# Reading a minibinder's interface with a glyoxalase-like domain

The starting design is an 81-residue minibinder that lays one strand and one helix against its target, a glyoxalase-like domain-containing protein from Micrococcales.

Target sequence: MAYSFQVVIDSRDPHAQADWWAETLGWTVEPSDEDFIRRMIAEGYATEAETTTHHGVLVWASAQAICPPDQVGDRGRQRFLFQAVPEDKTVKNRVH

Starting binder sequence: SKMEVLERFIPSFEELGFSAEVGQDEEYGKVYLILLENLPGVDPIMTLEIPKDATEEEVAEIVELVLSLLKIKLDKERAAQ

Computed backbone of the complex, before any changes:
Amino acid sequence: MAYSFQVVIDSRDPHAQADWWAETLGWTVEPSDEDFIRRMIAEGYATEAETTTHHGVLVWASAQAICPPDQVGDRGRQRFLFQAVPEDKTVKNRVH
Amino acid sequence: SKMEVLERFIPSFEELGFSAEVGQDEEYGKVYLILLENLPGVDPIMTLEIPKDATEEEVAEIVELVLSLLKIKLDKERAAQ
């Protein structure tokens, strides 16, 4: 019996929110694949500006997920995904 | 239908302070619920995505679980204020 679902939550600080929700729910922050992130930068699919360091770990700047600790890595896991909301980009984009 | 099951839960999300809309992504086969804060014109803050292969019973169980998780978080936020 596996319920698969995802809740996507808009957040200005996805890593702080992921930490808080995980602590509150008894869930875990999903491990970052730092080697994959470095490879994407090296191959030109991403930039360093799209990353940050959180608790000493290289992570994507704009998103973080949490899941139940016993479901880490499962394709059918329950998941909350926190995604950054662009600040004021709409106003700047409307100019040019 | 799964959409009708989700629609029956809209009042429960409204009791938590969200406006809710139900939708379906036929291309990827997901059924989803978009949760907005109870302020008109605010961008969606939460979207519940349920896989296409969930049964109607599983959809209801998922939504009840999500409601309980949201309530835990909201209650804790009030206590932390």
């Amino acid at each position: 019996m596996a319920y698969s679902f995802q809740v996507v939550i808009d957040s200005r600080d996805p890593h702080a929110q992921a930490d808080w929700w995980a602590e509150t729910l008894g869930w875990t922050v999903e491990p970052s694949d730092e080697d994959f992130i470095r490879r994407m930068i090296a191959e030109g699919y991403a930039t360093e500006a799209e990353t940050t360091t959180h608790h000493g770990v290289l992570v994507w700047a704009s998103a973080q997920a949490i899941c139940p600790p016993d479901q880490v890595g499962d394709r059918g896991r329950q998941r909350f995904l926190f995604q950054a909301v662009p600040e004021d980009k709409t106003v700047k984009n409307r100019v040019h | 239908s799964k959409m009708e099951v989700l629609e029956r839960f809209i009042p429960s999300f409204e009791e938590l302070g969200f406006s809710a809309e139900v939708g379906q992504d036929e291309e990827y086969g997901k059924v989803y619920l978009i949760l907005l804060e109870n302020l008109p014109g605010v961008d969606p803050i939460m979207t519940l995505e349920i896989p296409k292969d969930a049964t109607e019973e599983e959809v209801a169980e998922i939504v009840e679980l999500v409601l309980s998780l949201l309530k835990i978080k909201l209650d804790k936020e009030r206590a932390a204020q």

On the binder's third strand, Ile45, Thr47 and Glu49 form backbone hydrogen bonds with target Asp10, Val8 and Gln6. The binder's second helix covers a largely hydrophobic surface running from target Tyr3 and Phe5 to Trp20, Trp21 and Leu25.

Every structure and effect on binding described here comes from computation, not experiment. Each mutant is compared with its parent, the best design up to that point.

## 1. Position 65

Q: Is the L65Y mutant predicted to engage the target better than its parent?

A: Yes, and it becomes the new parent. In the binder's second helix, Leu65 rests on target Phe5, whereas Tyr65 reaches both Phe5 and Met1. The broader aromatic side chain probably covers this hydrophobic patch more fully, although binder Val66 and Leu70 lose contact with target Val7 and Trp21, respectively.

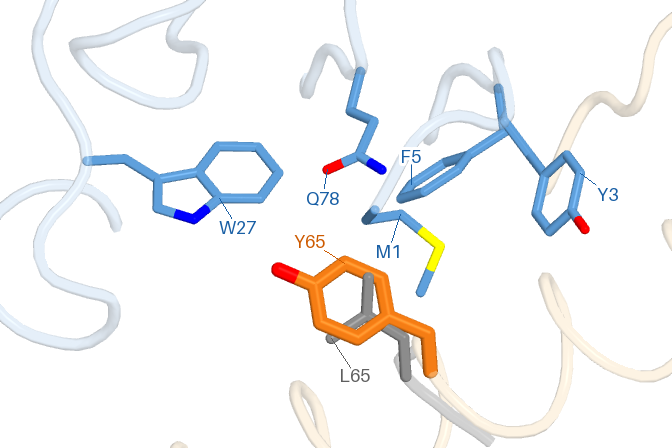
L65Y, with the old side chain in gray, the new one in orange, and target residues including Met1 and Phe5 in blue. Each close-up shows one of several predicted models, with close polar atoms joined by dashes; the discussion ignores those that don't recur across predictions.

## 2. Positions 33, 58, 72 and 76

Q: Is predicted binding tighter, looser or the same with L33I/E58F/I72H/K76R?

A: Looser, so the parent stays. Along the binder's helix, Phe58 adds contact with target Met1, and Arg76 forms a salt bridge with target Glu23 but leaves Trp20. His72 trades isoleucine's hydrophobic contact with target Leu25 for a backbone hydrogen bond to Thr24. Binder position 33 contributes little either way. The new polar bonds may not repay the lost packing.

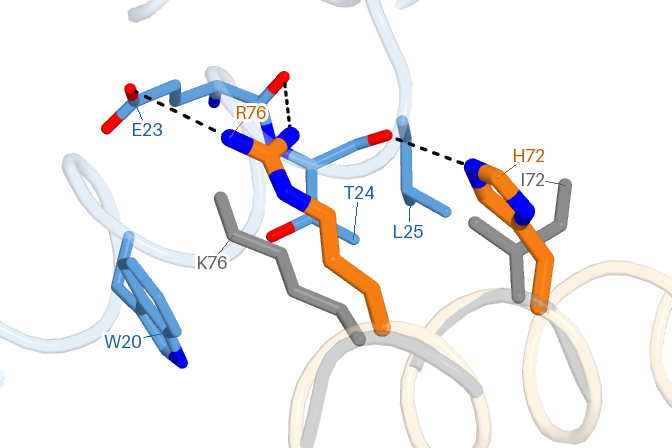
K76R and I72H beside target Trp20, Glu23, Thr24 and Leu25.

## 3. Position 43

Q: Does D43E move predicted binding up, down or neither?

A: Neither, and it is not kept. Asp43, in a binder loop, has no lasting hold on the target here, and the longer glutamate only grazes target Arg12.

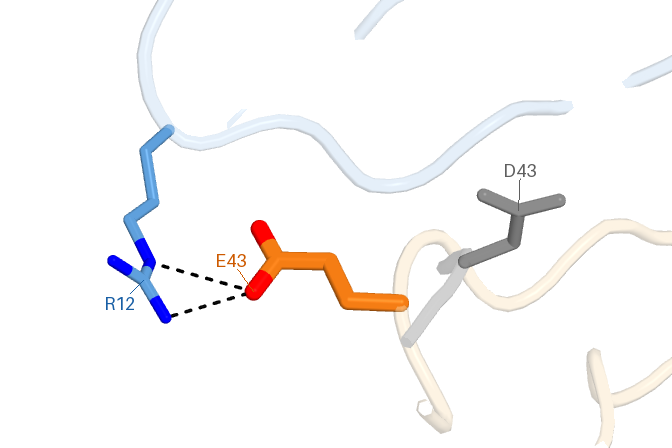
D43E near target Arg12.

## 4. Positions 37, 45, 65 and 73

Q: Is E37K/I45F/Y65P/K73R expected to disrupt association?

A: Yes, and the binder moves on the target, so the parent stays. Binder Phe45 loses the backbone pairing with target Asp10, and Pro65 only brushes target Phe5. Proline lacks an amide hydrogen and may also distort the helix. Binder Arg73 keeps lysine's contacts, while loop position 37 loses only a faint one.

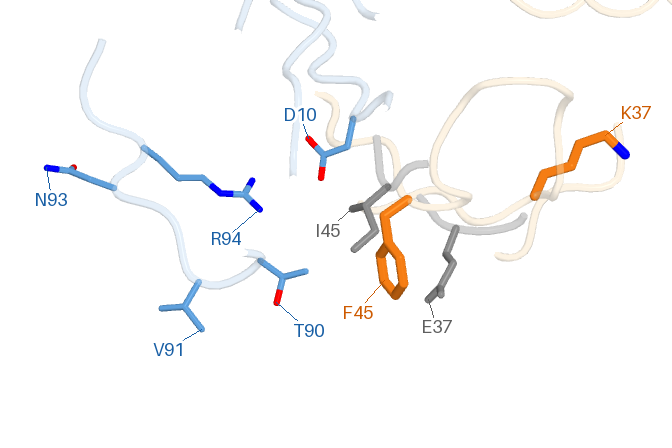
I45F and E37K with target Asp10, Val91 and nearby residues.

## 5. Position 51

Q: What does P51S do to predicted affinity?

A: It leaves it about unchanged and is not kept. Pro51, on the binder's third strand, leans on target Ser4. Serine gives up that contact, which therefore seems dispensable.

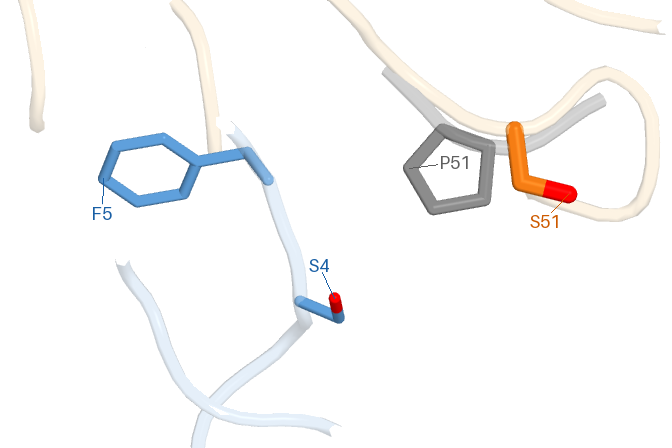
P51S beside target Ser4 and Phe5.

## 6. Positions 45, 61, 65 and 73

Q: Would I45L/E61R/Y65L/K73E be preferred over the parent?

A: No, the parent is predicted to bind better and stays. The binder shifts, though its Leu45 still pairs with target Asp10. On its helix, Arg61 loses the hydrogen bond to target Tyr3, Leu65 lets go of target Met1, and Glu73 trades target Trp20 for Thr24. Undoing the helpful tyrosine plausibly contributes to the loss.

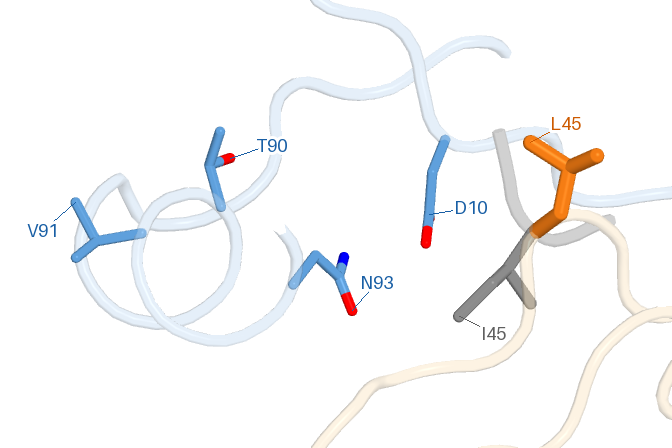
I45L with target Asp10, Thr90, Val91 and Asn93.

## 7. Positions 19, 29, 31 and 70

Q: What is the predicted verdict on S19V/G29L/V31I/L70F: tighter, looser or the same?

A: Tighter, and all four mutations enter the new parent. Binder Leu70 only skims target Trp21, but Phe70 sits against Val7, Trp21 and Phe80, a hydrophobic cluster suited to a ring. Binder Gly41 and Asp43 also gain hydrogen bonds to target Gln17 and Ser11. The other mutations lie on strands away from the target but could adjust the fold, so Phe70 cannot take sole credit.

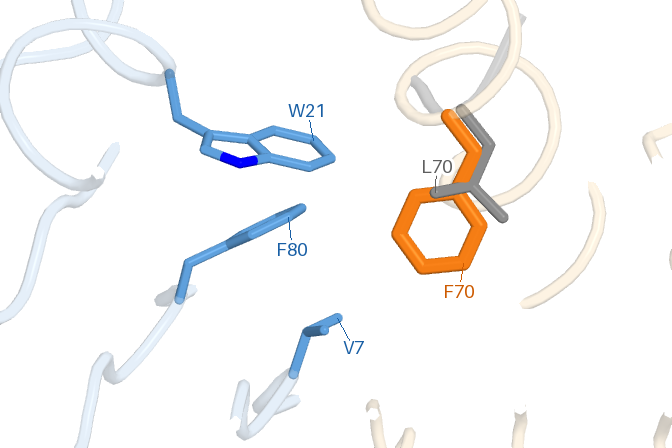
L70F among target Val7, Trp21 and Phe80.

## 8. Positions 48, 49, 66 and 69

Q: Does predicted binding go up, go down or stay flat with L48E/E49K/V66F/L69P?

A: Down, by a long way, so the parent stays. The strand pairing slips: binder residue 49 now bonds to target Val8 instead of Gln6, and binder Ile45 loses target Asp10. Binder Glu48 and Phe66 both leave target Phe5, while Pro69 abandons target Trp27 and Phe80. A charge amid hydrophobic residues, extra bulk and a helix-breaking proline could each be responsible.

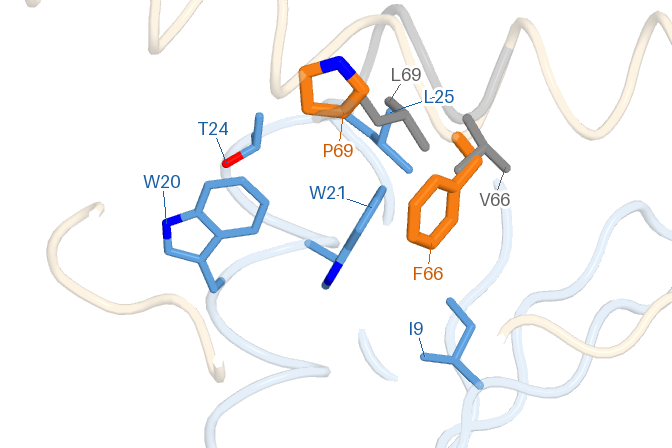
L69P and V66F, with the old binder overlaid on the new pose, near target Ile9, Trp20, Trp21 and Leu25.

## 9. Position 48

Q: Is L48Y expected to disrupt association?

A: Yes, association is predicted to weaken, and the leucine stays. On the binder's pairing strand, Tyr48 keeps leucine's contact with target Phe5 and adds Val7, but binder Gly41 loses its hydrogen bond to target Gln17. The site may be too snug for a ring with a polar tip.

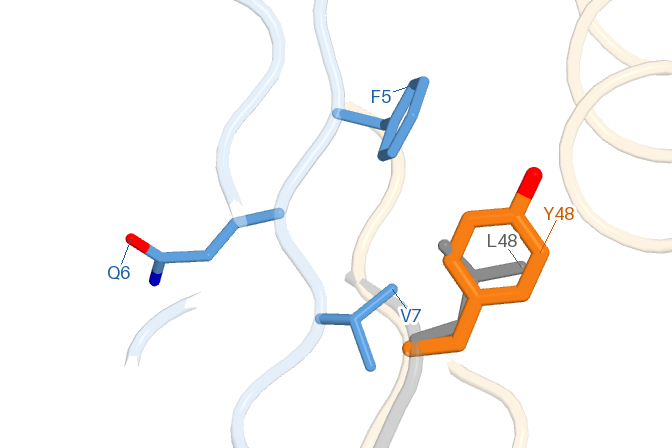
L48Y beside target Phe5, Gln6 and Val7.

## 10. Positions 40, 51, 72 and 73

Q: What does P40K/P51R/I72V/K73R do to predicted affinity?

A: Very little, and the parent stays. Binder Arg73 adds contact with target Trp20 and a hydrogen bond to Thr24, while the smaller Val72 loses target Leu25. Binder Arg51 moves from target Ser4 to Tyr3, and Lys40 makes no lasting contact. Gains and losses may cancel.

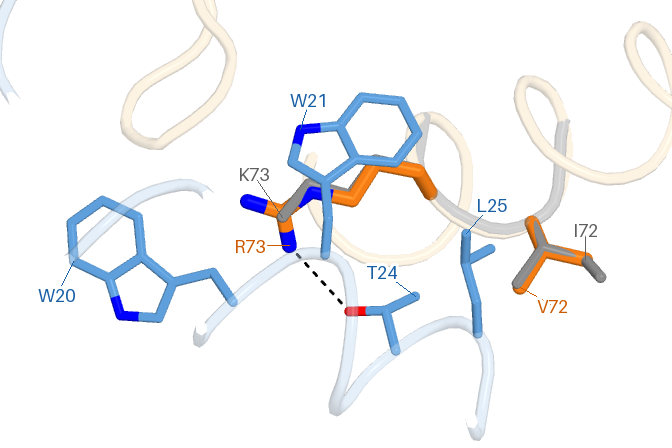
K73R and I72V beside target Trp20, Trp21, Thr24 and Leu25.

## 11. Positions 43, 51, 62 and 70

Q: Would D43E/P51R/I62V/F70L be preferred over the parent?

A: No; neither is predicted to bind better, so the parent stays. Binder Glu43 keeps aspartate's salt bridge with target Arg12, and Val62 keeps isoleucine's contacts. Binder Leu70 loses target Val7 and Phe80, while Arg51 and its neighbours gather around target Tyr3. Either those contacts compensate, or Phe70 matters less than its position suggests.

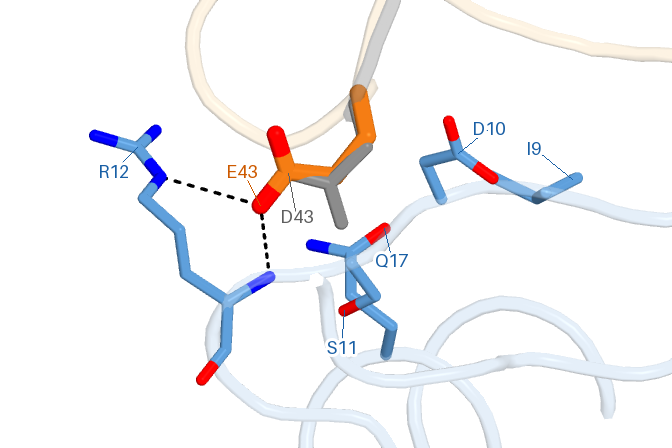
D43E with target Ser11, Arg12, Gln17 and nearby residues.

## 12. Position 66

Q: Is predicted binding tighter, looser or the same with V66Q?

A: Much looser, so the valine stays. In the binder's helix, Val66 sits against target Phe5. Glutamine instead touches target Val7 and hydrogen-bonds to Gln78, while binder Ile62 and Tyr65 lose target Tyr3 and Phe5, respectively. A longer, polar side chain apparently unsettles this hydrophobic centre.

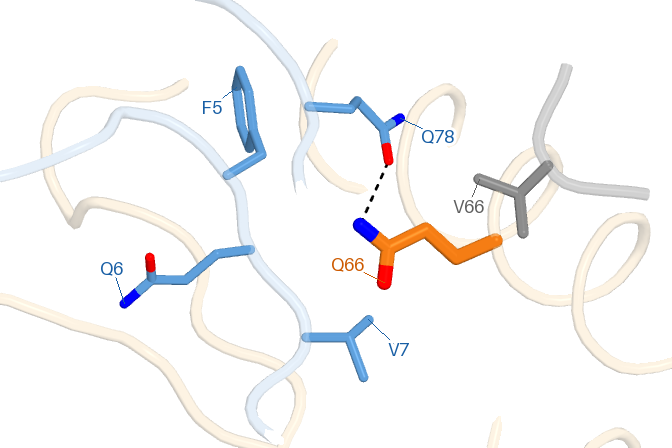
V66Q among target Phe5, Gln6, Val7 and Gln78.

## 13. Positions 48, 49, 66 and 72

Q: Does L48F/E49Y/V66I/I72V move predicted binding up, down or neither?

A: Sharply down, and the parent stays. Binder Phe48 leaves target Phe5 for Val7. Binder Tyr49 keeps its backbone pairing with target Gln6 but loses the additional hydrogen bond. Binder Ile66 still meets target Phe5, whereas Val72 loses Leu25, and binder Met46 comes away from target Trp21. Crowding at position 48 would fit the L48Y result, though no mutation is isolated here.

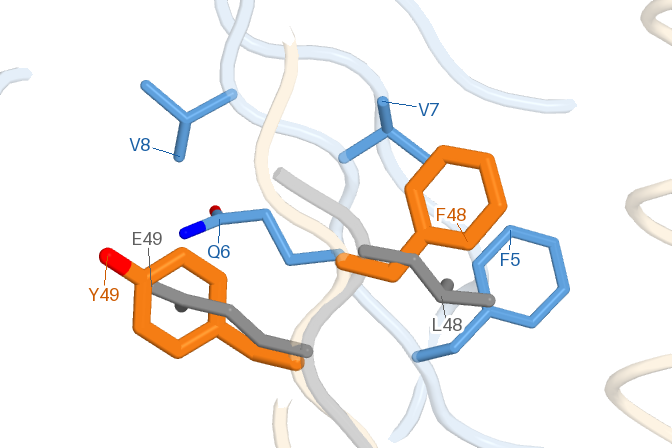
E49Y and L48F along target Phe5, Gln6, Val7 and Val8.

## 14. Position 61

Q: Is E61I expected to disrupt association?

A: No, predicted association is essentially unaffected, and the parent stays. Glu61, on the binder's helix, only grazes target Tyr3 in this parent. Isoleucine settles against that ring, but the contact may be too peripheral to matter.

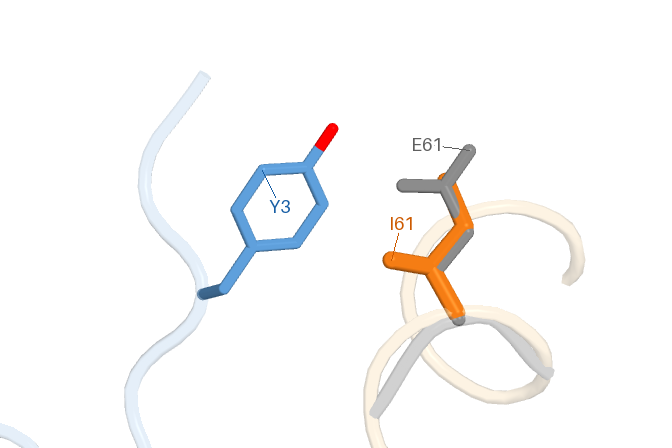
E61I beside target Tyr3.

## 15. Position 49

Q: What does E49D do to predicted affinity?

A: It leaves it about the same and is not kept. On the binder's strand, Asp49 preserves both the backbone pairing and the additional hydrogen bond with target Gln6, so either acid appears to serve.

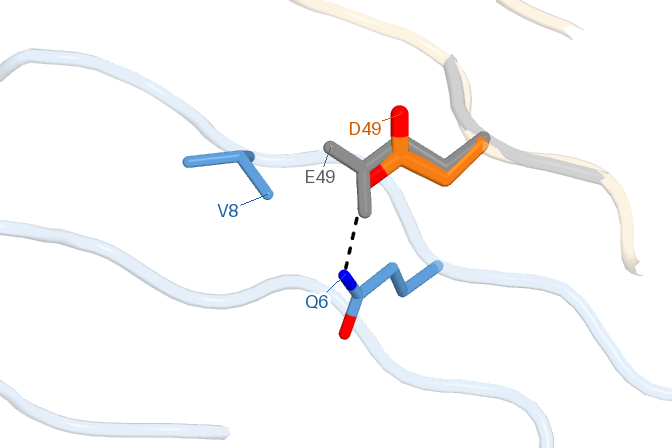
E49D beside target Gln6 and Val8.

## 16. Position 73

Q: Would K73S be preferred over the parent?

A: No; the two are predicted to bind about equally, and the lysine stays. Binder Lys73 lies against target Trp21 and Thr24, while serine touches Trp20 and Trp21. Binder Ile72 loses target Leu25, but Val42 and Lys76 gain target Trp20. This end of the helix seems able to adjust without a long, charged side chain at 73.

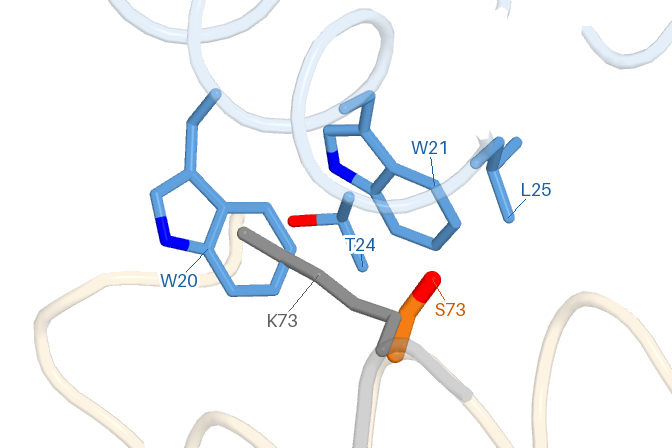
K73S near target Trp20, Trp21, Thr24 and Leu25.

## 17. Positions 58, 62, 65 and 70

Q: What is the predicted verdict on E58D/I62L/Y65M/F70Y: tighter, looser or the same?

A: Far looser, with the binder docked differently, so the parent stays. Binder Asp58 and Leu62 both lose target Tyr3, Met65 leaves target Phe5 for Phe80, and Tyr70 keeps only target Trp21. Individually modest substitutions may together spoil the helix's fit, though their separate effects are unknown.

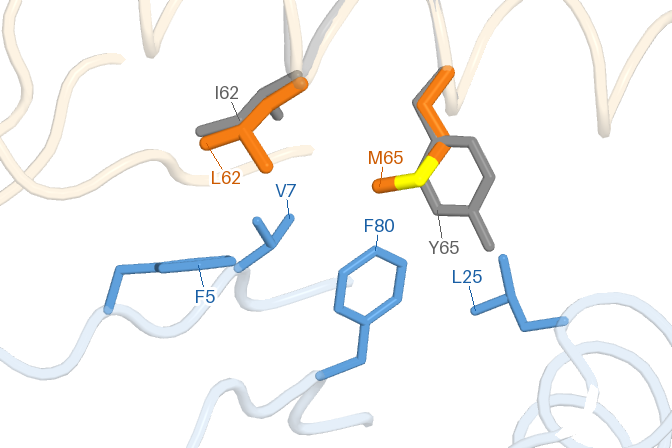
I62L and Y65M, with the old binder overlaid on the new pose, near target Phe5, Val7, Leu25 and Phe80.

## What this target wants

The best design overall is mutant 7, which carries S19V/G29L/V31I/L65Y/L70F relative to the start. It is predicted to bind far better than the starting design, and its interface is modelled with confidence.

Final binder sequence: SKMEVLERFIPSFEELGFVAEVGQDEEYLKIYLILLENLPGVDPIMTLEIPKDATEEEVAEIVEYVLSLFKIKLDKERAAQ

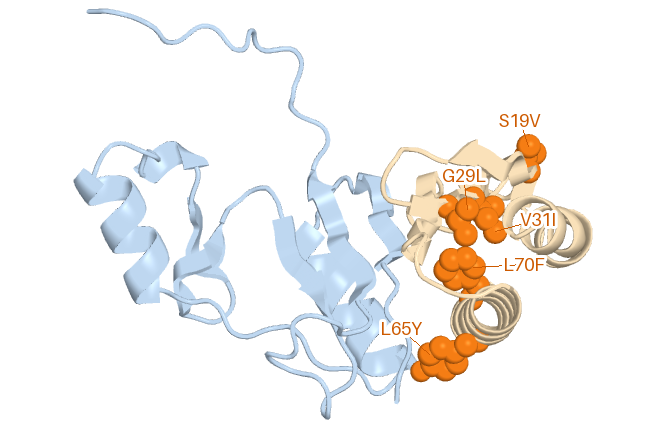
The final complex, with the target in pale blue, the binder in pale orange and the side chains that differ from the start as orange spheres.

The predictions favor a binder strand whose residues 45, 47 and 49 pair with the backbone of target Asp10, Val8 and Gln6. Between them, Met46 covers target Ile9 and Trp21, and Leu48 meets Phe5. Either acid suits binder position 49, as well as position 43 opposite target Arg12.

On the binder's helix, they favor tyrosine at 65 and a compact, nonpolar valine at 66, both against target Phe5. Leu69 covers target Leu25, Trp27 and Phe80. Phe70 fills the neighbouring cluster, though its individual benefit is unproven. Binder positions 51, 61 and 73 tolerate the single substitutions tried.

The clearest things to avoid are tyrosine at binder position 48 and glutamine at 66. Helix prolines and other replacements at 48 also look unfavorable, but only in combination with further mutations. Overall, the predictions favor preserving the strand pairing and a close hydrophobic fit over adding contacts at the rim.